# Minibinder variants against an ANTAR domain-containing response regulator

The target was an ANTAR domain-containing response regulator from Actinomycetes.

Target sequence: MAVRCVIVDDSDHFKVTARGLLQREGIDVVGVASTAADAVRRVDEFRPDLALVDVELGAESGFDVAVRLNGVADAPSVILVSTYSEKDLLELIVNSPAIAFLSKSDLSGQAIRDILRKAGDKDRREGGQSGTTAPTRVEEVQDGADAHDQPGAQAGA

Starting binder sequence: PPFLVISPREREAIRAVLYRYLGGVDPNSREYRRRKLYAVAAIRKALKDSEPDFLERIGRGVLAN

Computed backbone of the complex, before any changes:
């Protein structure tokens, strides 16, 4: 099934260009938004798997948009996008609920699929849902207590 | 890879690292920038290698300042 995506960016050029690129590469762009309020509306309406959120949204911060989107029911995964390097933004990125950061110049359908795959692999290992924790009477437990002692090689390797 | 992926556990560990290395230091100082360089490099390496235990140890100060 195709990943369903909402693009949040105040640049019409980027929204058109990114939509075309991603749809040609199998990502279903179900909506676009230029503001935080519109982004929340689109996410609530379409319930996408993913929101691509520009860190600079005119007068608004994409980091704050990520927080707002995380608060909706069935919140999408958020990937922050920017023309800037993550080195300059790491503190802001980690203080947001976004699962990833991607330079706009590296945006592609494959990059998105690789991000989602890697995030899913990390969640399974680190959350303990399938690995190291069994606090219930059955074998399934979800938590964040995973230890490094598990082998780490997963999809992207 | 051309992207950075951060899990919830990694996010928590990275915040601890940043607090430990940068807390109480003037963000506009040369000392802050120097410390941030080391912290960012270690964090990026750990995220690339998917080693959240390493990040947690850095956050608790097990590795060098």
């Amino acid at each position: 099934m195709a990943v369903r995506c909402v693009i949040v960016d105040d640049s019409d050029h980027f929204k058109v260009t990114a939509r075309g690129l991603l749809q040609r590469e199998g990502i279903d762009v179900v909506g676009v938004a230029s503001t935080a309020a519109d982004a929340v509306r689109r996410v609530d309406e379409f319930r996408p798997d993913l929101a691509l959120v520009d860190v600079e949204l005119g007068a608004e911060s994409g980091f704050d948009v990520a927080v707002r989107l995380n608060g909706v029911a069935d919140a999408p995964s958020v990937i922050l996008v920017s023309t800037y390097s993550e080195k300059d933004l790491l503190e802001l990125i980690v203080n947001s609920p976004a699962i990833a950061f991607l330079s706009k110049s590296d945006l592609s359908g494959q990059a998105i699929r690789d991000i989602l795959r890697k995030a899913g692999d990390k969640d399974r290992r680190e959350g303990g849902q399938s690995g190291t924790t069994a606090p219930t009477r059955v074998e399934e437990v979800q938590d964040g207590a995973d230890a490094h002692d598990q082998p780490g090689a997963q999809a992207g390797a | 890879p051309p992207f950075l992926v951060i899990s919830p556990r990694e996010r928590e560990a990275i915040r601890a690292v940043l607090y430990r290395y940068l807390g109480g230091v003037d963000p506009n100082s040369r000392e802050y920038r120097r410390r941030k360089l080391y912290a960012v490099a270690a964090i990026r390496k750990a995220l690339k290698d998917s080693e959240p235990d390493f990040l947690e140890r850095i956050g608790r100060g097990v590795l060098a300042n």

All structures and changes in binding described here were computed predictions, and none was checked by experiment.

## Candidate 1: L47V + D53E

The binder mutations L47V, in a loop, and D53E, in helix 3, were together expected to enhance affinity. L47 had only grazed target K118 and K122, while V47, D53 and E53 had no lasting target contacts. In a shifted pose, binder R9 and E51 formed salt bridges with target E126 and K118, respectively, and binder I6 met target I93, although some packing on target E86 and V94 was lost. The benefit was probably indirect, and this candidate became the parent sequence.

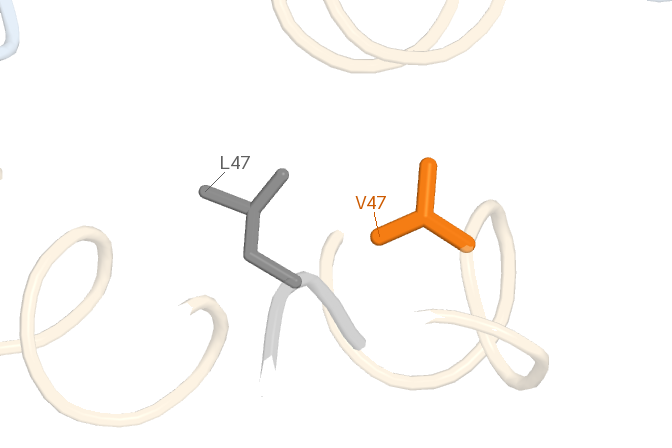
L47V, with the old binder laid onto the new pose and the old side chain gray, the new orange; target residues, blue in other close-ups, are too distant to appear. Each close-up shows one of several predicted models, with close polar atoms joined by dashes; some don't hold up in repeat predictions, and the text doesn't count them.

## Candidate 2: L18R

L18R, in binder helix 1, was computed to be strongly unfavorable. The leucine had brushed target L90 and V94, and the variant could not be placed reliably on the target. So light a contact did not explain so large a penalty in this background. The parent sequence was kept.

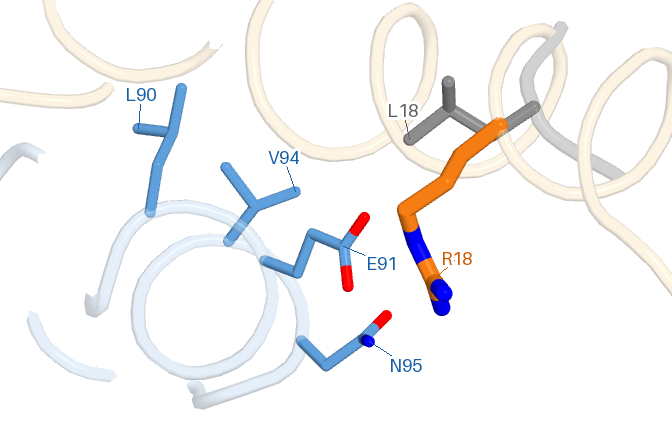
L18R beside target L90, E91, V94 and N95.

## Candidate 3: F3R

In the binder's N-terminal loop, F3R was expected to reduce affinity and was not retained. Phenylalanine had rested against target L102, D114 and I115; arginine reached only L102 and I115. The pose moved, separating binder P2 from target D106 and breaking the bridge from binder E51 to target K118. An aromatic ring probably suited this largely hydrophobic patch better than a charge.

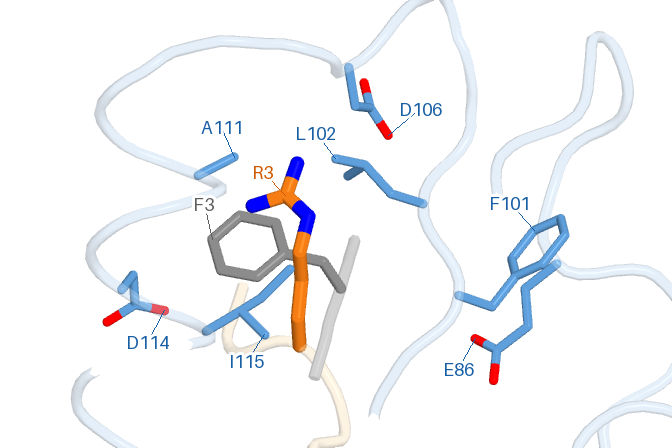
F3R among target residues including L102, D114 and I115.

## Candidate 4: V5D + S7Y

The pair V5D + S7Y, in the same loop, was computed to be highly unfavorable and was dropped. Binder V5 had nestled against target I115, K118 and A119, while binder S7 had touched target K122 and hydrogen-bonded to target E126. No dependable pose emerged. Burying a carboxylate or crowding the serine's site could each have been responsible.

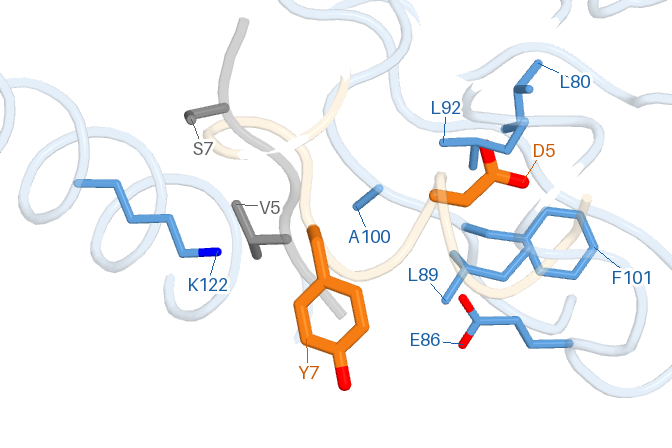
V5D + S7Y laid onto the earlier design's pose, near target residues including A100, F101 and K122.

## Candidate 5: R9S + A13H

Reduced affinity was expected from R9S + A13H in helix 1, so the parent sequence stood. Serine still touched target E126 but could not reproduce arginine's salt bridge, and binder position 13 had no stable contact in either form. The binder shifted, gaining helix 2 contacts with target E86 and L90 but losing its bridge to target K118. The cost could not be assigned to one mutation or contact.

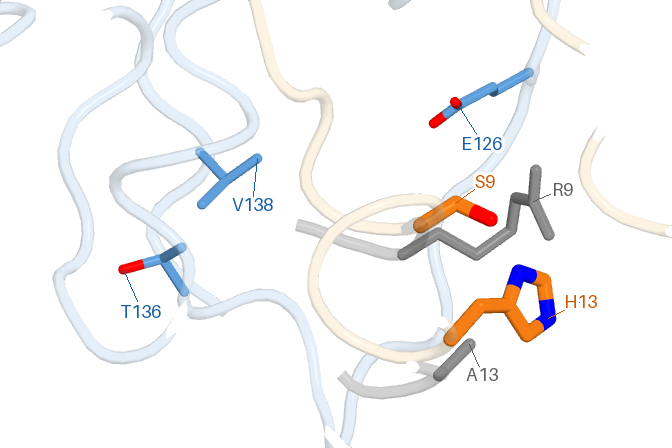
R9S + A13H with target E126, T136 and V138.

## Candidate 6: L4M + V5Y

The neighboring loop mutations L4M + V5Y were computed to be unfavorable and were set aside. Methionine exchanged leucine's contact with target L89 for E86, L90 and a backbone hydrogen bond to F101. Tyrosine kept target K118 and A119 and added I99, but lost valine's contact with I115 and backbone hydrogen bond to K122. Binder S7 also lost its partners, suggesting that the bulky ring had displaced the loop.

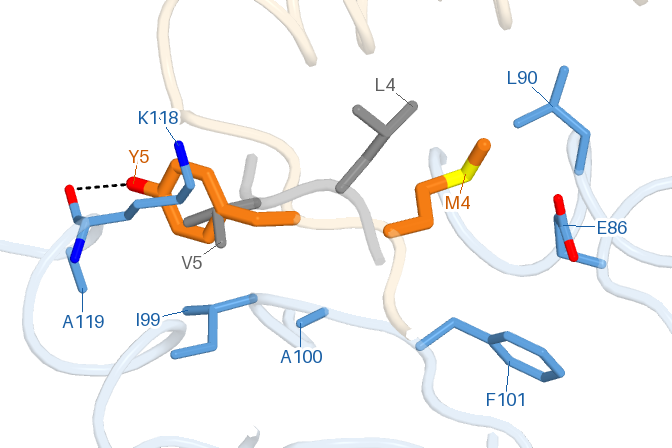
L4M + V5Y near target E86, L90, I99, F101, K118 and A119.

## Candidate 7: F3D + R9K

Combining F3D in the loop with R9K in helix 1 was expected to reduce affinity sharply, and neither was kept. The parent sequence had used F3 to cover target L102, D114 and I115, and R9 to pair with target E126; the variant had no trustworthy pose. Lysine preserved the positive charge, so suspicion fell on aspartate, which removed the ring and might have repelled target D114.

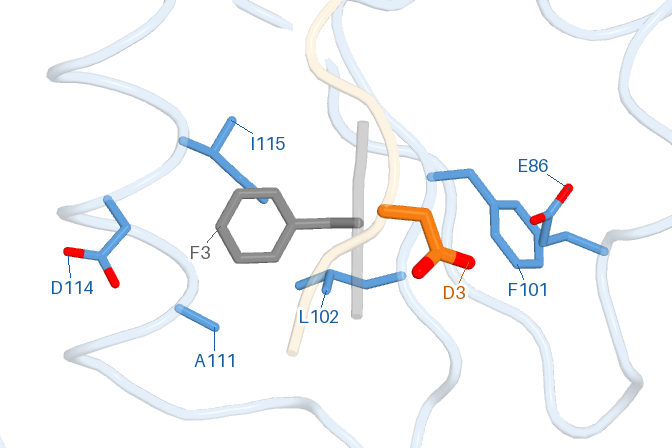
F3D with target residues including L102, D114 and I115.

## Candidate 8: K48P

K48P, in the loop after binder helix 2, was computed to be favorable and entered the parent sequence. Neither lysine nor proline engaged the target steadily, and the shifted pose even lost the salt bridge between binder R9 and target E126. Proline may have stiffened the loop, but the contacts did not explain the gain.

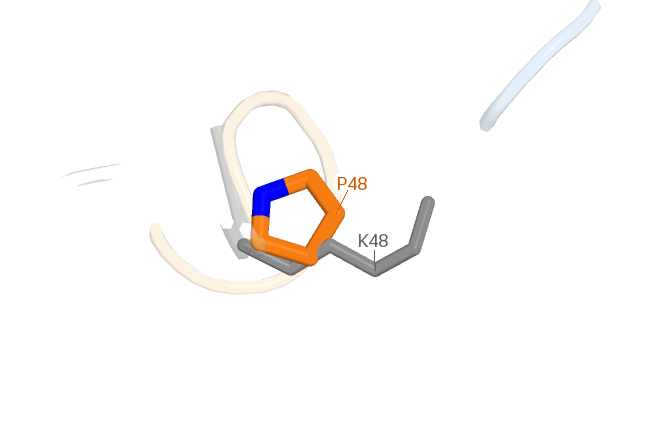
K48P, with the old binder laid onto the new pose and no target residue near enough to draw.

## Candidate 9: L18R + V47L

L18R in helix 1, together with the loop reversion V47L, was expected to enhance affinity, and both were carried forward. Where leucine had lain against target L90, arginine lay along target E91 and formed a salt bridge with it. Binder position 47 made no lasting contact either way. As the pose adjusted, the binder gave up packing on target L89 and I93 and added contacts with target E86, V94 and P97.

L18R alone had been strongly unfavorable in the prediction for candidate 2. Its effect therefore appeared to depend on the background, which now included binder L47 and P48.

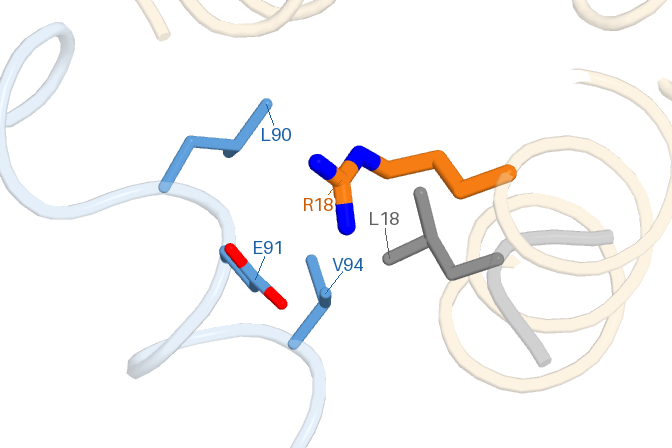
L18R with target L90, E91 and V94.

## Candidate 10: R15F

The helix 1 mutation R15F was computed to be unfavorable and was not adopted. Arginine had both leaned on target V94 and hydrogen-bonded to target N95, whereas phenylalanine merely touched N95. Binder R11 also lost its hydrogen bond to the target P97 backbone. The site seemed to prefer an aliphatic stem ending in a hydrogen-bond donor.

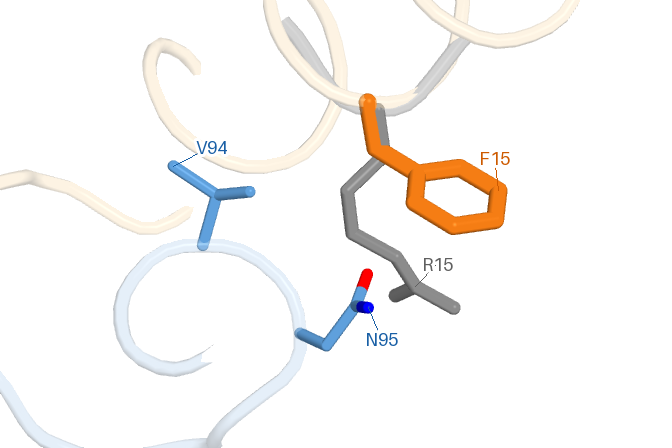
R15F beside target V94 and N95.

## Candidate 11: R15E + E31H

R15E in helix 1 and E31H in helix 2 were jointly expected to reduce affinity, leaving the parent sequence unchanged. In a shifted pose, glutamate at position 15 preserved the contact with target V94 but not the hydrogen bond to N95. Binder position 31 had no steady partner before or after, so the missing bond was again a plausible cause.

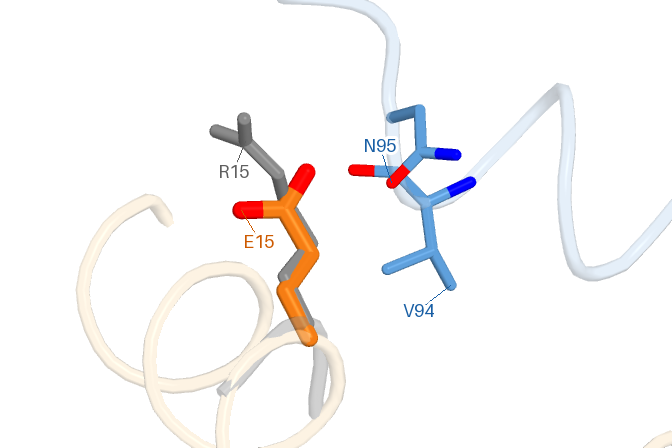
R15E beside target V94 and N95.

## Candidate 12: I14V + R18K

The helix 1 pair I14V + R18K was computed to be strongly unfavorable and was discarded. Valine still reached target V94, and lysine kept the salt bridge to target E91 but not arginine's packing. The binder moved, making some new contacts while losing hydrogen bonds to target K122 and N95. Side-chain size and shape seemed to matter here in addition to charge.

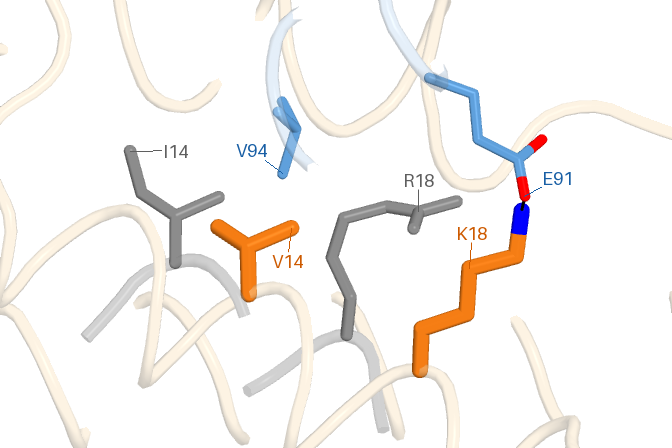
I14V + R18K with target E91 and V94.

## Candidate 13: A13E + F54L

A large reduction in affinity was expected for A13E in helix 1 plus F54L in helix 3, and neither was retained. Binder position 13 remained without a stable contact. F54 had skimmed target K122, and leucine skimmed both I93 and K122, while the altered pose added a bridge from binder E51 to target K122. These contacts left the penalty unexplained.

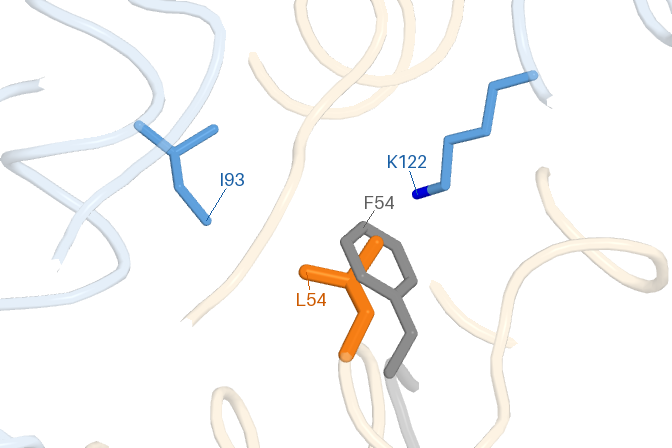
F54L near target I93 and K122.

## Candidate 14: I14Q + Y21F

I14Q + Y21F, both in helix 1, was computed to be highly unfavorable, and the parent sequence stayed. Binder I14 had pressed against target V94, while binder Y21 had contacted target A145 and A147 and hydrogen-bonded to the A145 backbone. The variant's placement was uncertain. Either making position 14 polar or removing the tyrosine hydroxyl might have done the damage.

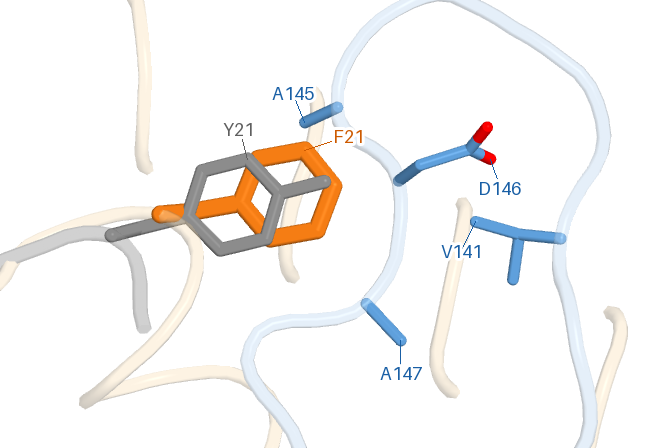
Y21F with target V141, A145, D146 and A147.

## Candidate 15: L4R + E51S

The loop mutations L4R + E51S were expected to reduce affinity greatly and were rejected. Binder L4 had touched target E86 and shared a backbone hydrogen bond with target F101, and binder E51 had paired with target K118. No reliable pose was obtained. Serine lacked the charge for that pairing, and arginine may have unsettled the N-terminal loop.

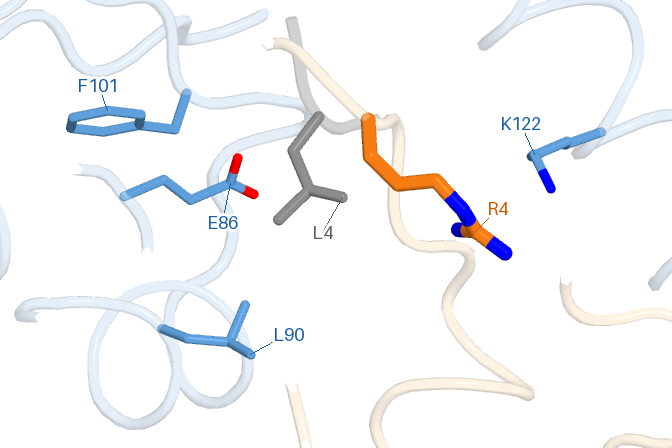
L4R with target E86, L90, F101 and K122.

## Candidate 16: E12Y

E12Y, in helix 1, was computed to be essentially neutral and was not carried forward. Glutamate had had no regular partner, whereas tyrosine reached target P135. The pose shifted, however, and binder R11 lost its hydrogen bond to the target P97 backbone, perhaps offsetting the new contact.

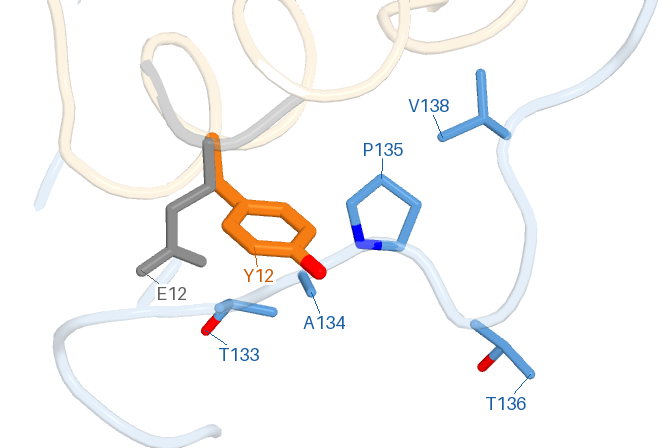
E12Y near target T133, A134, P135, T136 and V138.

## Candidate 17: P2I + E51M

P2I + E51M, in separate binder loops, was computed to be very unfavorable and was not kept. Proline had sat against target D106 and glutamate had bridged to target K118, but the variant could not be positioned with confidence. As in candidate 15, losing the acidic side chain was a possible cause, although neither candidate isolated it.

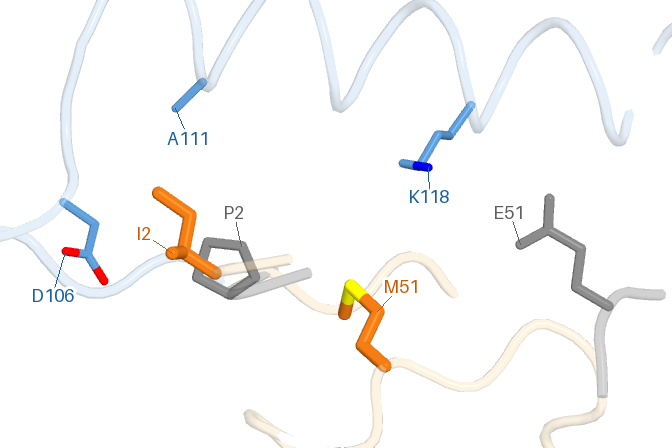
P2I + E51M with target D106, A111 and K118.

## The design carrying L18R + K48P + D53E

Candidate 9 ranked best overall. Its interface was modelled with confidence, and its predicted binding was far more favorable than that of the starting binder. With L47 restored, it differed from the start by L18R + K48P + D53E.

Final binder sequence: PPFLVISPREREAIRAVRYRYLGGVDPNSREYRRRKLYAVAAIRKALPDSEPEFLERIGRGVLAN

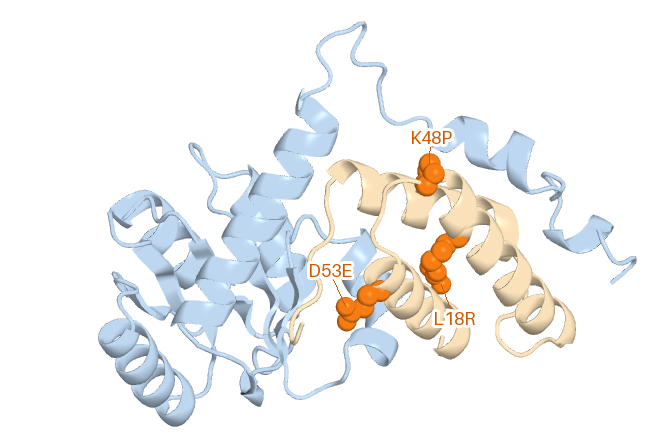
The final complex, with the target pale blue, the binder pale orange and the side chains of L18R, K48P and D53E as orange spheres.

## What the predictions favored

The predictions favored an N-terminal binder loop whose backbone, at L4 and I6, hydrogen-bonded to target F101 and I99. This loop did best with an aromatic F3 against target L102 and I115, a compact hydrophobic V5 against target I115 and A119, and a small polar S7 near target E126. Candidates with a charge at binder positions 3, 4 or 5, or a bulky ring at 5 or 7, all ranked lower, though only F3R was tested alone.

In helix 1, the preferred arrangement set hydrophobic I14 on target V94, with binder arginines around it: R11 to the target backbone at S96 and P97, R15 to target N95, and R18 to target E91. R18 was favored only alongside binder L47 and P48, so residues without target contacts also deserved attention. Binder Y21 supplied a hydrogen bond to target A145, and acidic binder E10 and E51 complemented target K122 and K118. The predictions argued against replacing R15 and, on the weaker evidence of paired mutations, against shrinking I14 or making it polar, substituting lysine for R18, or removing the Y21 hydroxyl or the E51 charge.